User: The site on this c-type cytochrome from Sporocytophaga features a tyrosine on a helix, with charged residues nearby. How does the nanobody sit against it?

Target sequence: MNSKVVTVCLISIFLYNCNQIQKEAKDKVNISNDSLLKRGEYLVTIMACADCHSPKMKTDQGFVPDPDLTLSGHPSHKQLKDIDTSLTRTWAIFSEEGTASAGPWGVSYAANITSDPTGIGEWTQEQFNRAMKQGKYKGIEKARTLQPPMPWPSFAVLRDEDLKAIFTFLKSTKPIRNVPPDSKPRKDMNH

Starting nanobody: QVQLVESGGGLVQAGGSLRLSCAASGRTFGIKAMGWFRQAPGKERDIVAAIITKSGSPYYADSVKGRFTISRDNAKNTVYLQMNSLKPEDTAVYYCNALVYNGGTGFSYFSWGQGTQVTVSS

Folding the sequences together gives this model.
Amino acid sequence: MNSKVVTVCLISIFLYNCNQIQKEAKDKVNISNDSLLKRGEYLVTIMACADCHSPKMKTDQGFVPDPDLTLSGHPSHKQLKDIDTSLTRTWAIFSEEGTASAGPWGVSYAANITSDPTGIGEWTQEQFNRAMKQGKYKGIEKARTLQPPMPWPSFAVLRDEDLKAIFTFLKSTKPIRNVPPDSKPRKDMNH
Amino acid sequence: QVQLVESGGGLVQAGGSLRLSCAASGRTFGIKAMGWFRQAPGKERDIVAAIITKSGSPYYADSVKGRFTISRDNAKNTVYLQMNSLKPEDTAVYYCNALVYNGGTGFSYFSWGQGTQVTVSS
């Protein structure tokens, strides 16, 4: 092949391949990101994360999730008080909004899982995976285990691609600033 | 309580189309999502498509992307599944379902329709 012909063909092939690679990469990224968001929203919805992680509002037809506070966790100002320590020895009880519970383990307040920095906004995928698969509080390697009723053992079987989809969706949520009260062991549940 | 009634199933040749409908009635104000699952003989019930009530965002299983379209008429509390380019492997009982928040218990539950048969002949 003539040297000048090979050079021109390689430059043309390179420019064509670069445009095709860039177009395919852009299309693949756009499709992949949109697909991840839709899959993540589907998974978060059917896993019912909002049942525990979303504050509720009272309507004339009962309690429903508050659309302004979706996934923001238990409201910081609503710490449970005067929990019946005798009843909770053998029973688990839930606040009427579903975002707080008490039982033999103590008291739990659902975390903020919105994209806000007080939620999961500054987490990495690795931290999220550790929280969901190993039950590590805030995804910190040596942290305590998440308390009931968070069912992380059931989530430990999620595929990595589904965890990526869930986290991608949670990172796309409306950021809502809220620091829920600290969950506590039984000995401290009324303090 | 939510009741779901499917319609639109039937027998169709490969390459053909069907449109399934699912009308919800009862306590529909708590519906968070509606969707379609299918169960072929001897197999588990699998997701086909879902639509999220709040966002209107659709979700599709990989096996049906580009061929099936889910849509919702919010005024009628009805979801539709337009099934195009049907294949024999799409043969199954198709179940409508809804995820419903129960404000009395604080938990969501699934409500299921009775199912409608879709048969795709070669």
């Amino acid at each position: 092949m003539n040297s000048k012909v090979v050079t021109v063909c390689l430059i043309s092939i390179f420019l064509y391949n670069c445009n095709q690679i860039q177009k395919e990469a852009k299309d693949k990224v756009n499709i992949s990101n949109d697909s991840l968001l839709k899959r993540g929203e589907y998974l978060v919805t059917i896993m019912a994360c909002a049942d525990c992680h979303s504050p509720k509002m009272k309507t004339d037809q009962g309690f429903v999730p508050d659309p302004d506070l979706t996934l923001s966790g238990h409201p910081s100002h609503k710490q449970l008080k005067d929990i019946d320590t005798s009843l909770t020895r053998t029973w688990a009880i839930f606040s009427e909004e579903g975002t707080a519970s008490a039982g033999p383990w103590g008291v739990s307040y659902a975390a903020n899982i919105t994209s806000d920095p007080t939620g999961i906004g500054e987490w990495t995928q690795e931290q999220f995976n550790r929280a969901m698969k190993q039950g590590k509080y805030k995804g910190i390697e040596k942290a305590r285990t998440l308390q009931p009723p968070m069912p992380w053992p059931s989530f430990a079987v999620l595929r990595d691609e589904d965890l990526k989809a869930i986290f991608t969706f949670l990172k796309s949520t409306k950021p809502i600033r809220n620091v829920p009260p600290d969950s506590k062991p039984r000995k401290d549940m009324n303090h | 309580q939510v009741q779901l009634v499917e319609s639109g199933g039937g027998l169709v040749q490969a390459g053909g189309s069907l449109r399934l409908s699912c009308a919800a009635s009862g306590r529909t104000f708590g519906i968070k999502a509606m969707g379609w699952f299918r169960q072929a003989p001897g197999k588990e019930r699998d997701i086909v498509a879902a639509i999220i009530t709040k966002s209107g965002s659709p979700y599709y299983a990989d096996s049906v992307k580009g061929r099936f379209t889910i849509s919702r008429d919010n005024a009628k509390n009805t979801v539709y599944l337009q099934m195009n380019s049907l294949k024999p492997e799409d043969t199954a009982v198709y179940y409508c379902n809804a995820l419903v928040y129960n404000g009395g218990t604080g938990f969501s539950y699934f409500s299921w329709g009775q199912g409608t048969q879709v048969t795709v002949s070669s």

Advisor: All structures and binding outcomes here come from structure prediction, not measurement. Numbering runs sequentially along each chain, with no antibody scheme. The tyrosine is target Y42, which meets binder I47, A50 and Y59. Binder K32 forms a salt bridge with target D51, and CDR3 spreads over target I46, V64 and F94. Each mutant is made from the running best and compared with it.

User: What does S55F do in CDR2?

Advisor: It is expected to be a much weaker binder. Binder S55 hydrogen-bonds to target E41, and phenylalanine has no hydroxyl to offer that carboxylate. The mutant cannot be placed reliably, so its new contacts are unknown.

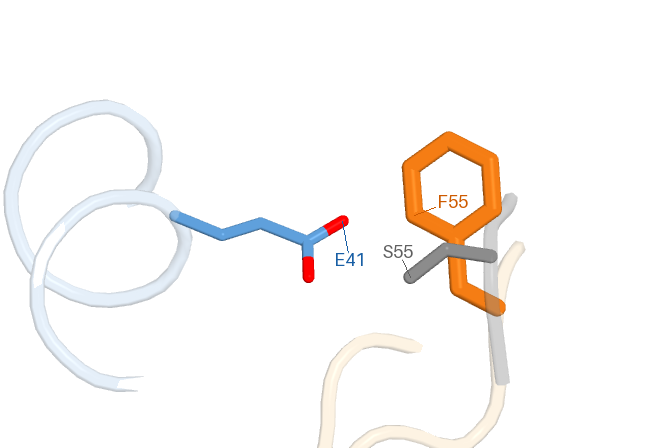
Binder edit S55F beside target E41, with the old side chain gray, the new one orange and target residues blue, as in all close-ups. These views use one predicted model apiece and draw its polar contacts as dashes; the description keeps to bonds found in a majority of the models.

User: And S55V+F107Y?

Advisor: The pair ranks far lower, with no dependable binding mode. Valine cannot keep the hydrogen bond to target E41, while tyrosine adds a hydroxyl to the CDR3 ring that lies against target F94. Their effects cannot be separated.

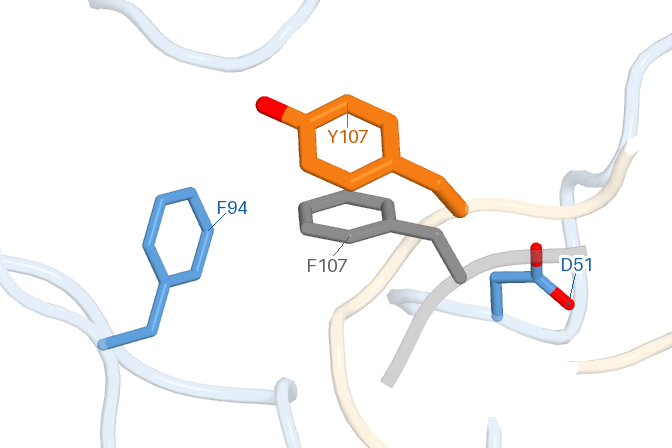
F107Y with target D51 and F94.

User: What about Y59W?

Advisor: It is predicted to impair binding severely. Binder Y59, in CDR2, rests against target R39 and Y42. The broader indole may not fit there, though the mutant's placement is too uncertain to tell.

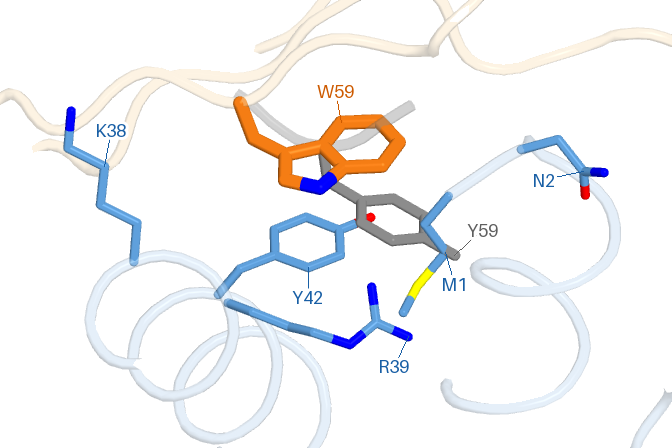
Y59W with target residues including K38, R39 and Y42.

User: How does F107P fare?

Advisor: It comes out far behind in the prediction. Proline gives up the contact with target F94 and only grazes target D51. The loop seems to rearrange: binder T105 reaches target F94 and E96, and binder G103 forms a backbone hydrogen bond with target F63. These gains evidently do not compensate.

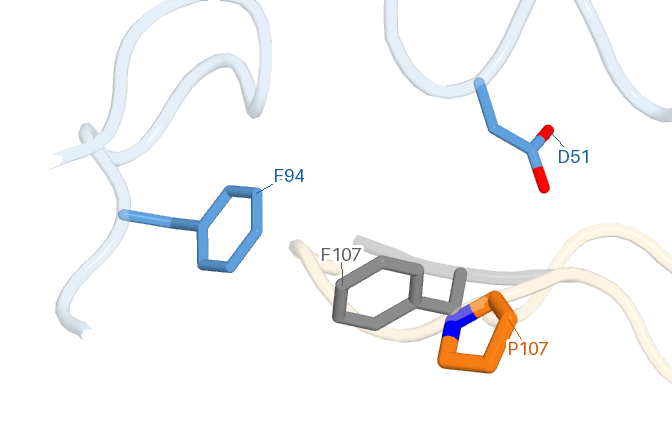
F107P with target D51 and F94.

User: Does S55Y work, given its hydroxyl?

Advisor: It is computed to be highly unfavorable, and no trustworthy complex emerges. Tyrosine holds its hydroxyl much farther from the backbone than serine does, so it may overshoot target E41.

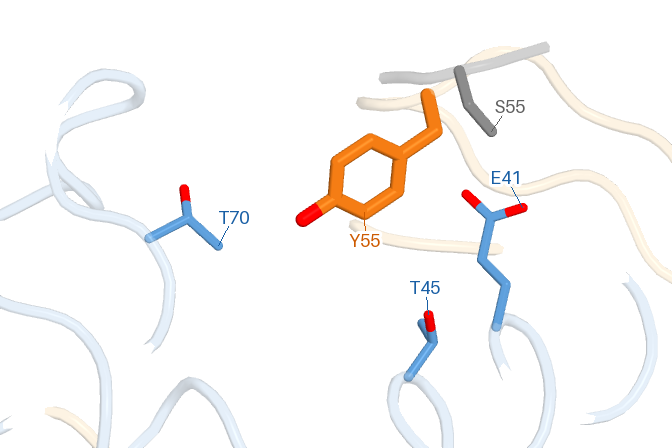
S55Y with target E41, T45 and T70.

User: And a positive charge, with S55R?

Advisor: This mutant ranks far lower, again without a settled position. Arginine could in principle pair with target E41, so the result suggests that serine's small size matters along with its hydrogen bond.

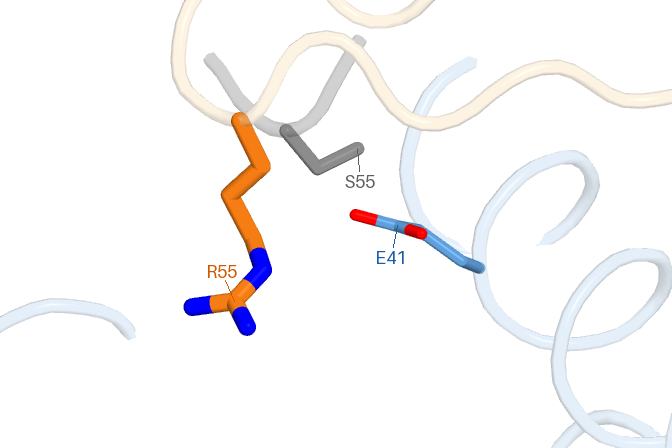
S55R with target E41.

User: What happens with F29M+I52T?

Advisor: Together they are predicted to impair binding greatly. In CDR1, methionine keeps the contact with target V64 but loses Q61. In CDR2, threonine gains a hydrogen bond to target E41 but leaves T45. Binder K54 also loses its hydrogen bond to target T70, while binder Y59 picks up target K38. Reduced packing may be the cost, but neither edit is isolated.

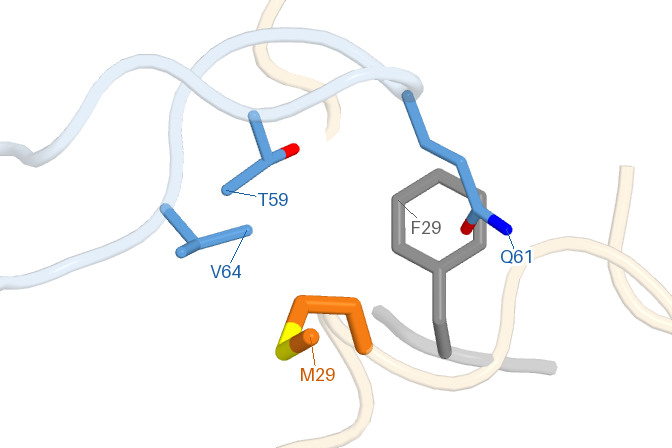
F29M with target T59, Q61 and V64.

User: What of S57A+F107L?

Advisor: A weaker binder is expected. In CDR2, binder S57 only brushes target K38 and E41, and alanine just brushes E41. Leucine no longer reaches target F94 and merely skims D51. That is the more visible loss, although the missing serine hydroxyl could matter too.

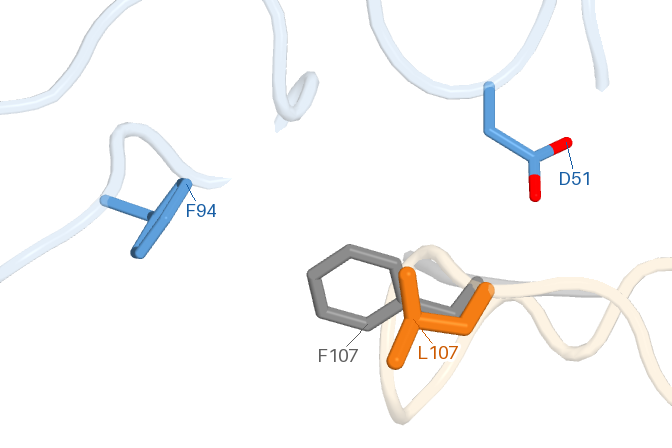
F107L with target D51 and F94.

User: And S55N+S108L?

Advisor: The prediction puts it far behind, with no reliable arrangement. Binder S108, in CDR3, hydrogen-bonds to target D51 through backbone and side chain, and leucine replaces its hydroxyl with hydrocarbon beside that charge. Asparagine at 55 stays polar but may not match serine's geometry toward target E41. Either edit could be responsible.

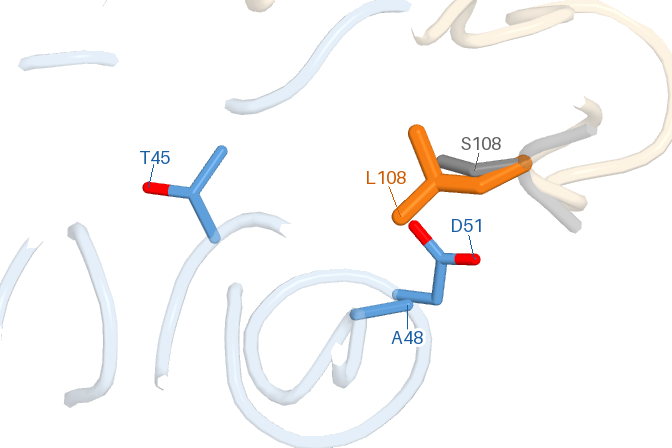
S108L, overlaid on the earlier design's pose, with target T45, A48 and D51.

User: What does A33L do in CDR1?

Advisor: It is predicted to improve binding. Alanine hardly reaches target T45, whereas leucine nestles against both T45 and Y42. It probably fills spare room over the helix, where a methyl group and an aromatic ring suit a nonpolar partner. This mutant becomes the running best.

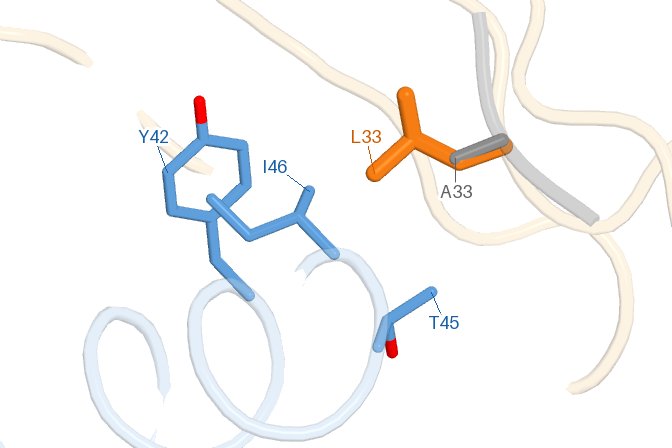
A33L with target Y42, T45 and I46.

User: How about Y59K+G103F?

Advisor: The combination is computed to be strongly unfavorable, and its placement is unresolved. In the running best, binder Y59 hydrogen-bonds to target R39 and lies against R39 and Y42. Lysine removes the ring and brings like charge toward that arginine. Phenylalanine adds bulk in CDR3 where glycine just skirts target F63. The blame cannot be divided.

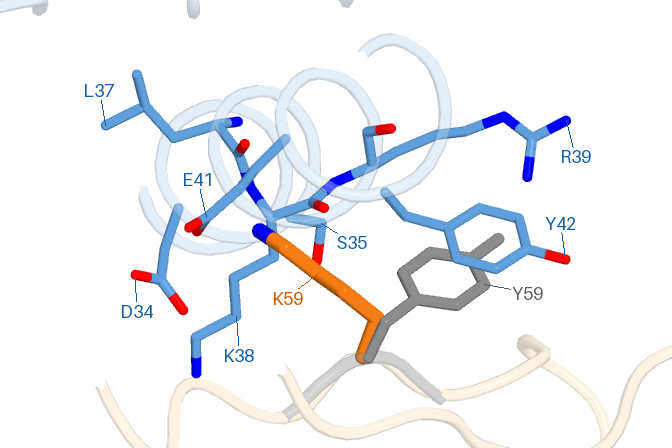
Y59K, overlaid on the earlier design's pose, with target residues including K38, R39 and Y42.

User: And F107R?

Advisor: It is expected to be a stronger binder. In the running best, binder F107 has only a glancing contact with target D51, whereas arginine reaches target F94. Its long chain and flat, charged tip plausibly suit that aromatic ring. The running best now carries A33L+F107R.

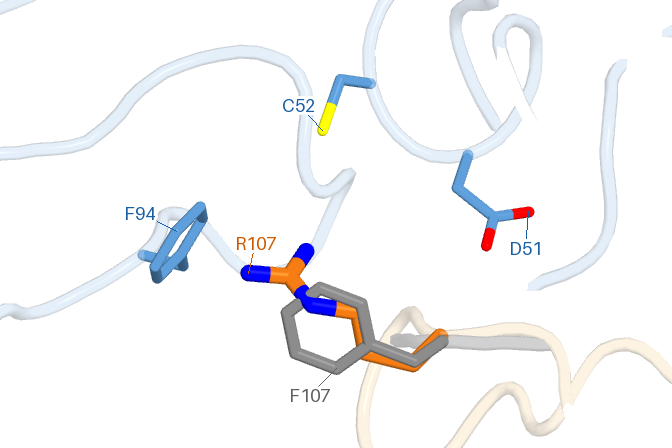
F107R with target D51, C52 and F94.

User: What follows from R107G?

Advisor: It ranks far lower. Glycine loses target F94 and scarcely meets D51. As with proline, this suggests that the position benefits from reach, though glycine may also loosen the loop.

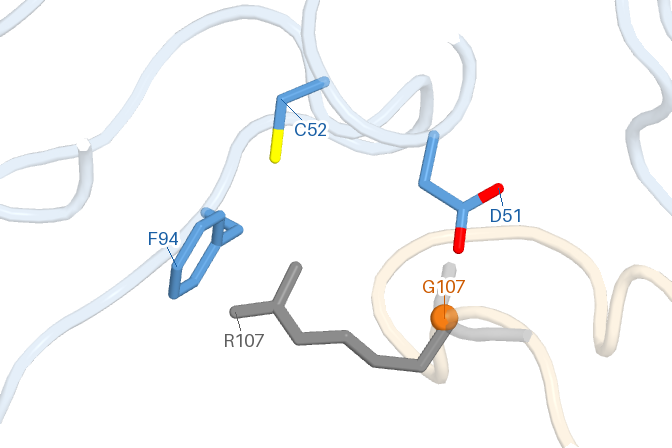
R107G with target D51, C52 and F94.

User: What about P58N in CDR2?

Advisor: Predicted binding is essentially unchanged. Proline leans on target K38 and asparagine only grazes it, so that contact seems to contribute little. The running best keeps proline.

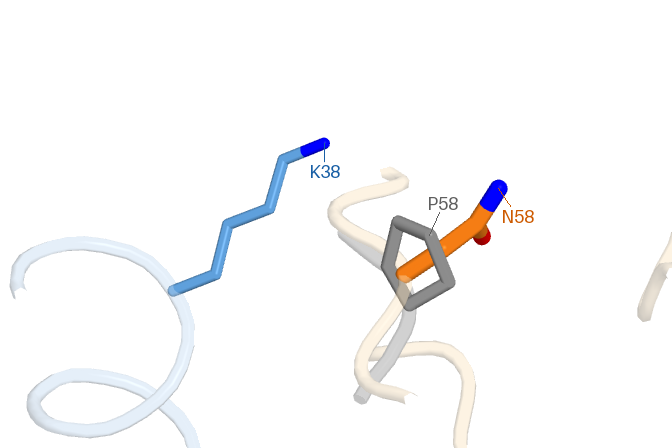
P58N with target K38.

User: And I52F+Y101R?

Advisor: A far weaker binder is expected. Phenylalanine keeps the contacts with target E41 and T45. In CDR3, arginine retains target V64 and P65 but loses D51 and K56, while it and binder G103 gain hydrogen bonds to the backbone of target F63. Binder S55 and S57 lose their hydrogen bonds to target E41, and binder L33 leaves target T45. The larger residue at 52 may displace its neighbors, but the edits are not tested apart.

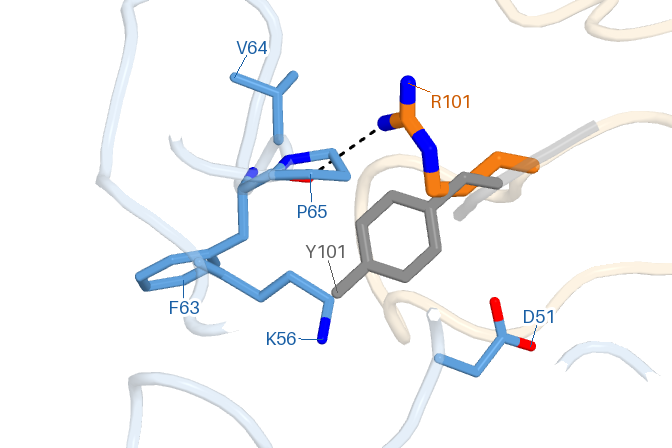
Y101R with target D51, K56, F63, V64 and P65.

User: How does T53V+G103P do?

Advisor: It comes out ahead in the prediction. Glycine at 103 hardly meets target F63, but proline settles against target Q61, G62 and V64, and binder Y101 gains a hydrogen bond to the F63 backbone. Proline may both add packing and steady CDR3. Position 53, in CDR2, has no lasting target contact before or after, yet an indirect contribution remains possible. Both edits join the running best.

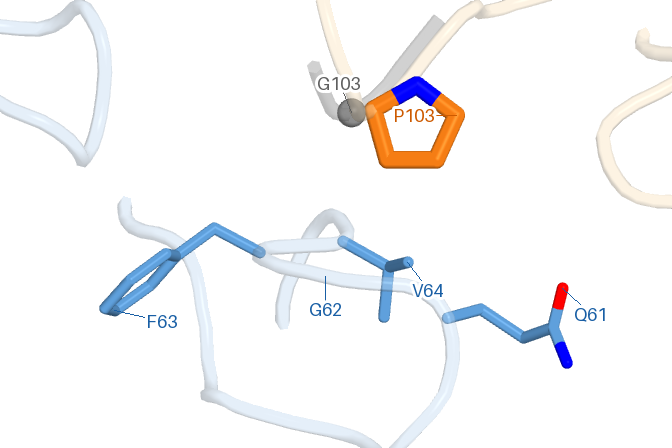
G103P with target Q61, G62, F63 and V64.

User: What does Y59F do?

Advisor: It ranks about level. Phenylalanine loses the hydrogen bond to target R39 but still lies against R39 and Y42, suggesting that the ring matters more than the hydroxyl. The running best keeps tyrosine.

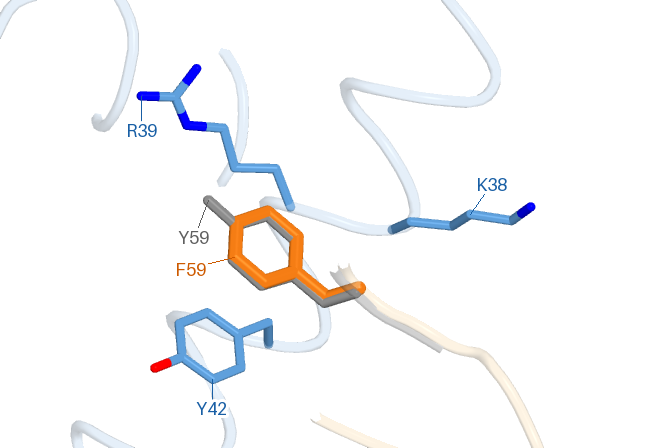
Y59F with target K38, R39 and Y42.

User: Which design is best overall?

Advisor: The one carrying A33L+T53V+G103P+F107R. It ranks far higher than the start, and its interface is predicted with confidence.

Final nanobody: QVQLVESGGGLVQAGGSLRLSCAASGRTFGIKLMGWFRQAPGKERDIVAAIIVKSGSPYYADSVKGRFTISRDNAKNTVYLQMNSLKPEDTAVYYCNALVYNPGTGRSYFSWGQGTQVTVSS

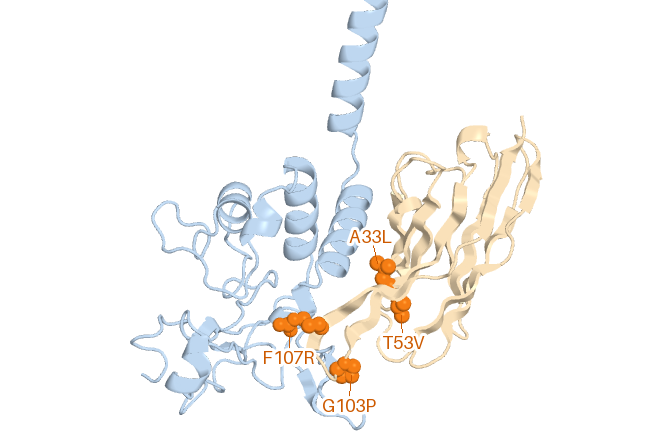
The final complex, with the target pale blue, the binder pale orange and side chains that differ from the start as orange spheres.

User: So what does this target want from a binder?

Advisor: The predictions favor nonpolar cover over the helix at target Y42, T45 and I46, supplied by binder L33, I47, A50, I52, L99 and F110. Binder position 59 suits a tyrosine or phenylalanine ring against target R39 and Y42.

The target's acids take well-placed polar partners: binder S55 and S57 at E41, and binder K32 and S108 at D51. Binder F29, Y101 and P103 cover the stretch from target Q61 to P65, with proline's benefit seen only alongside T53V. At binder 107, arginine's reach to target F94 is favored.

The predictions argue against bulky replacements for binder S55, tryptophan at 59, and glycine or proline at 107. They also caution against trading close packing for a new hydrogen bond, since several mutants gain one and still rank far lower.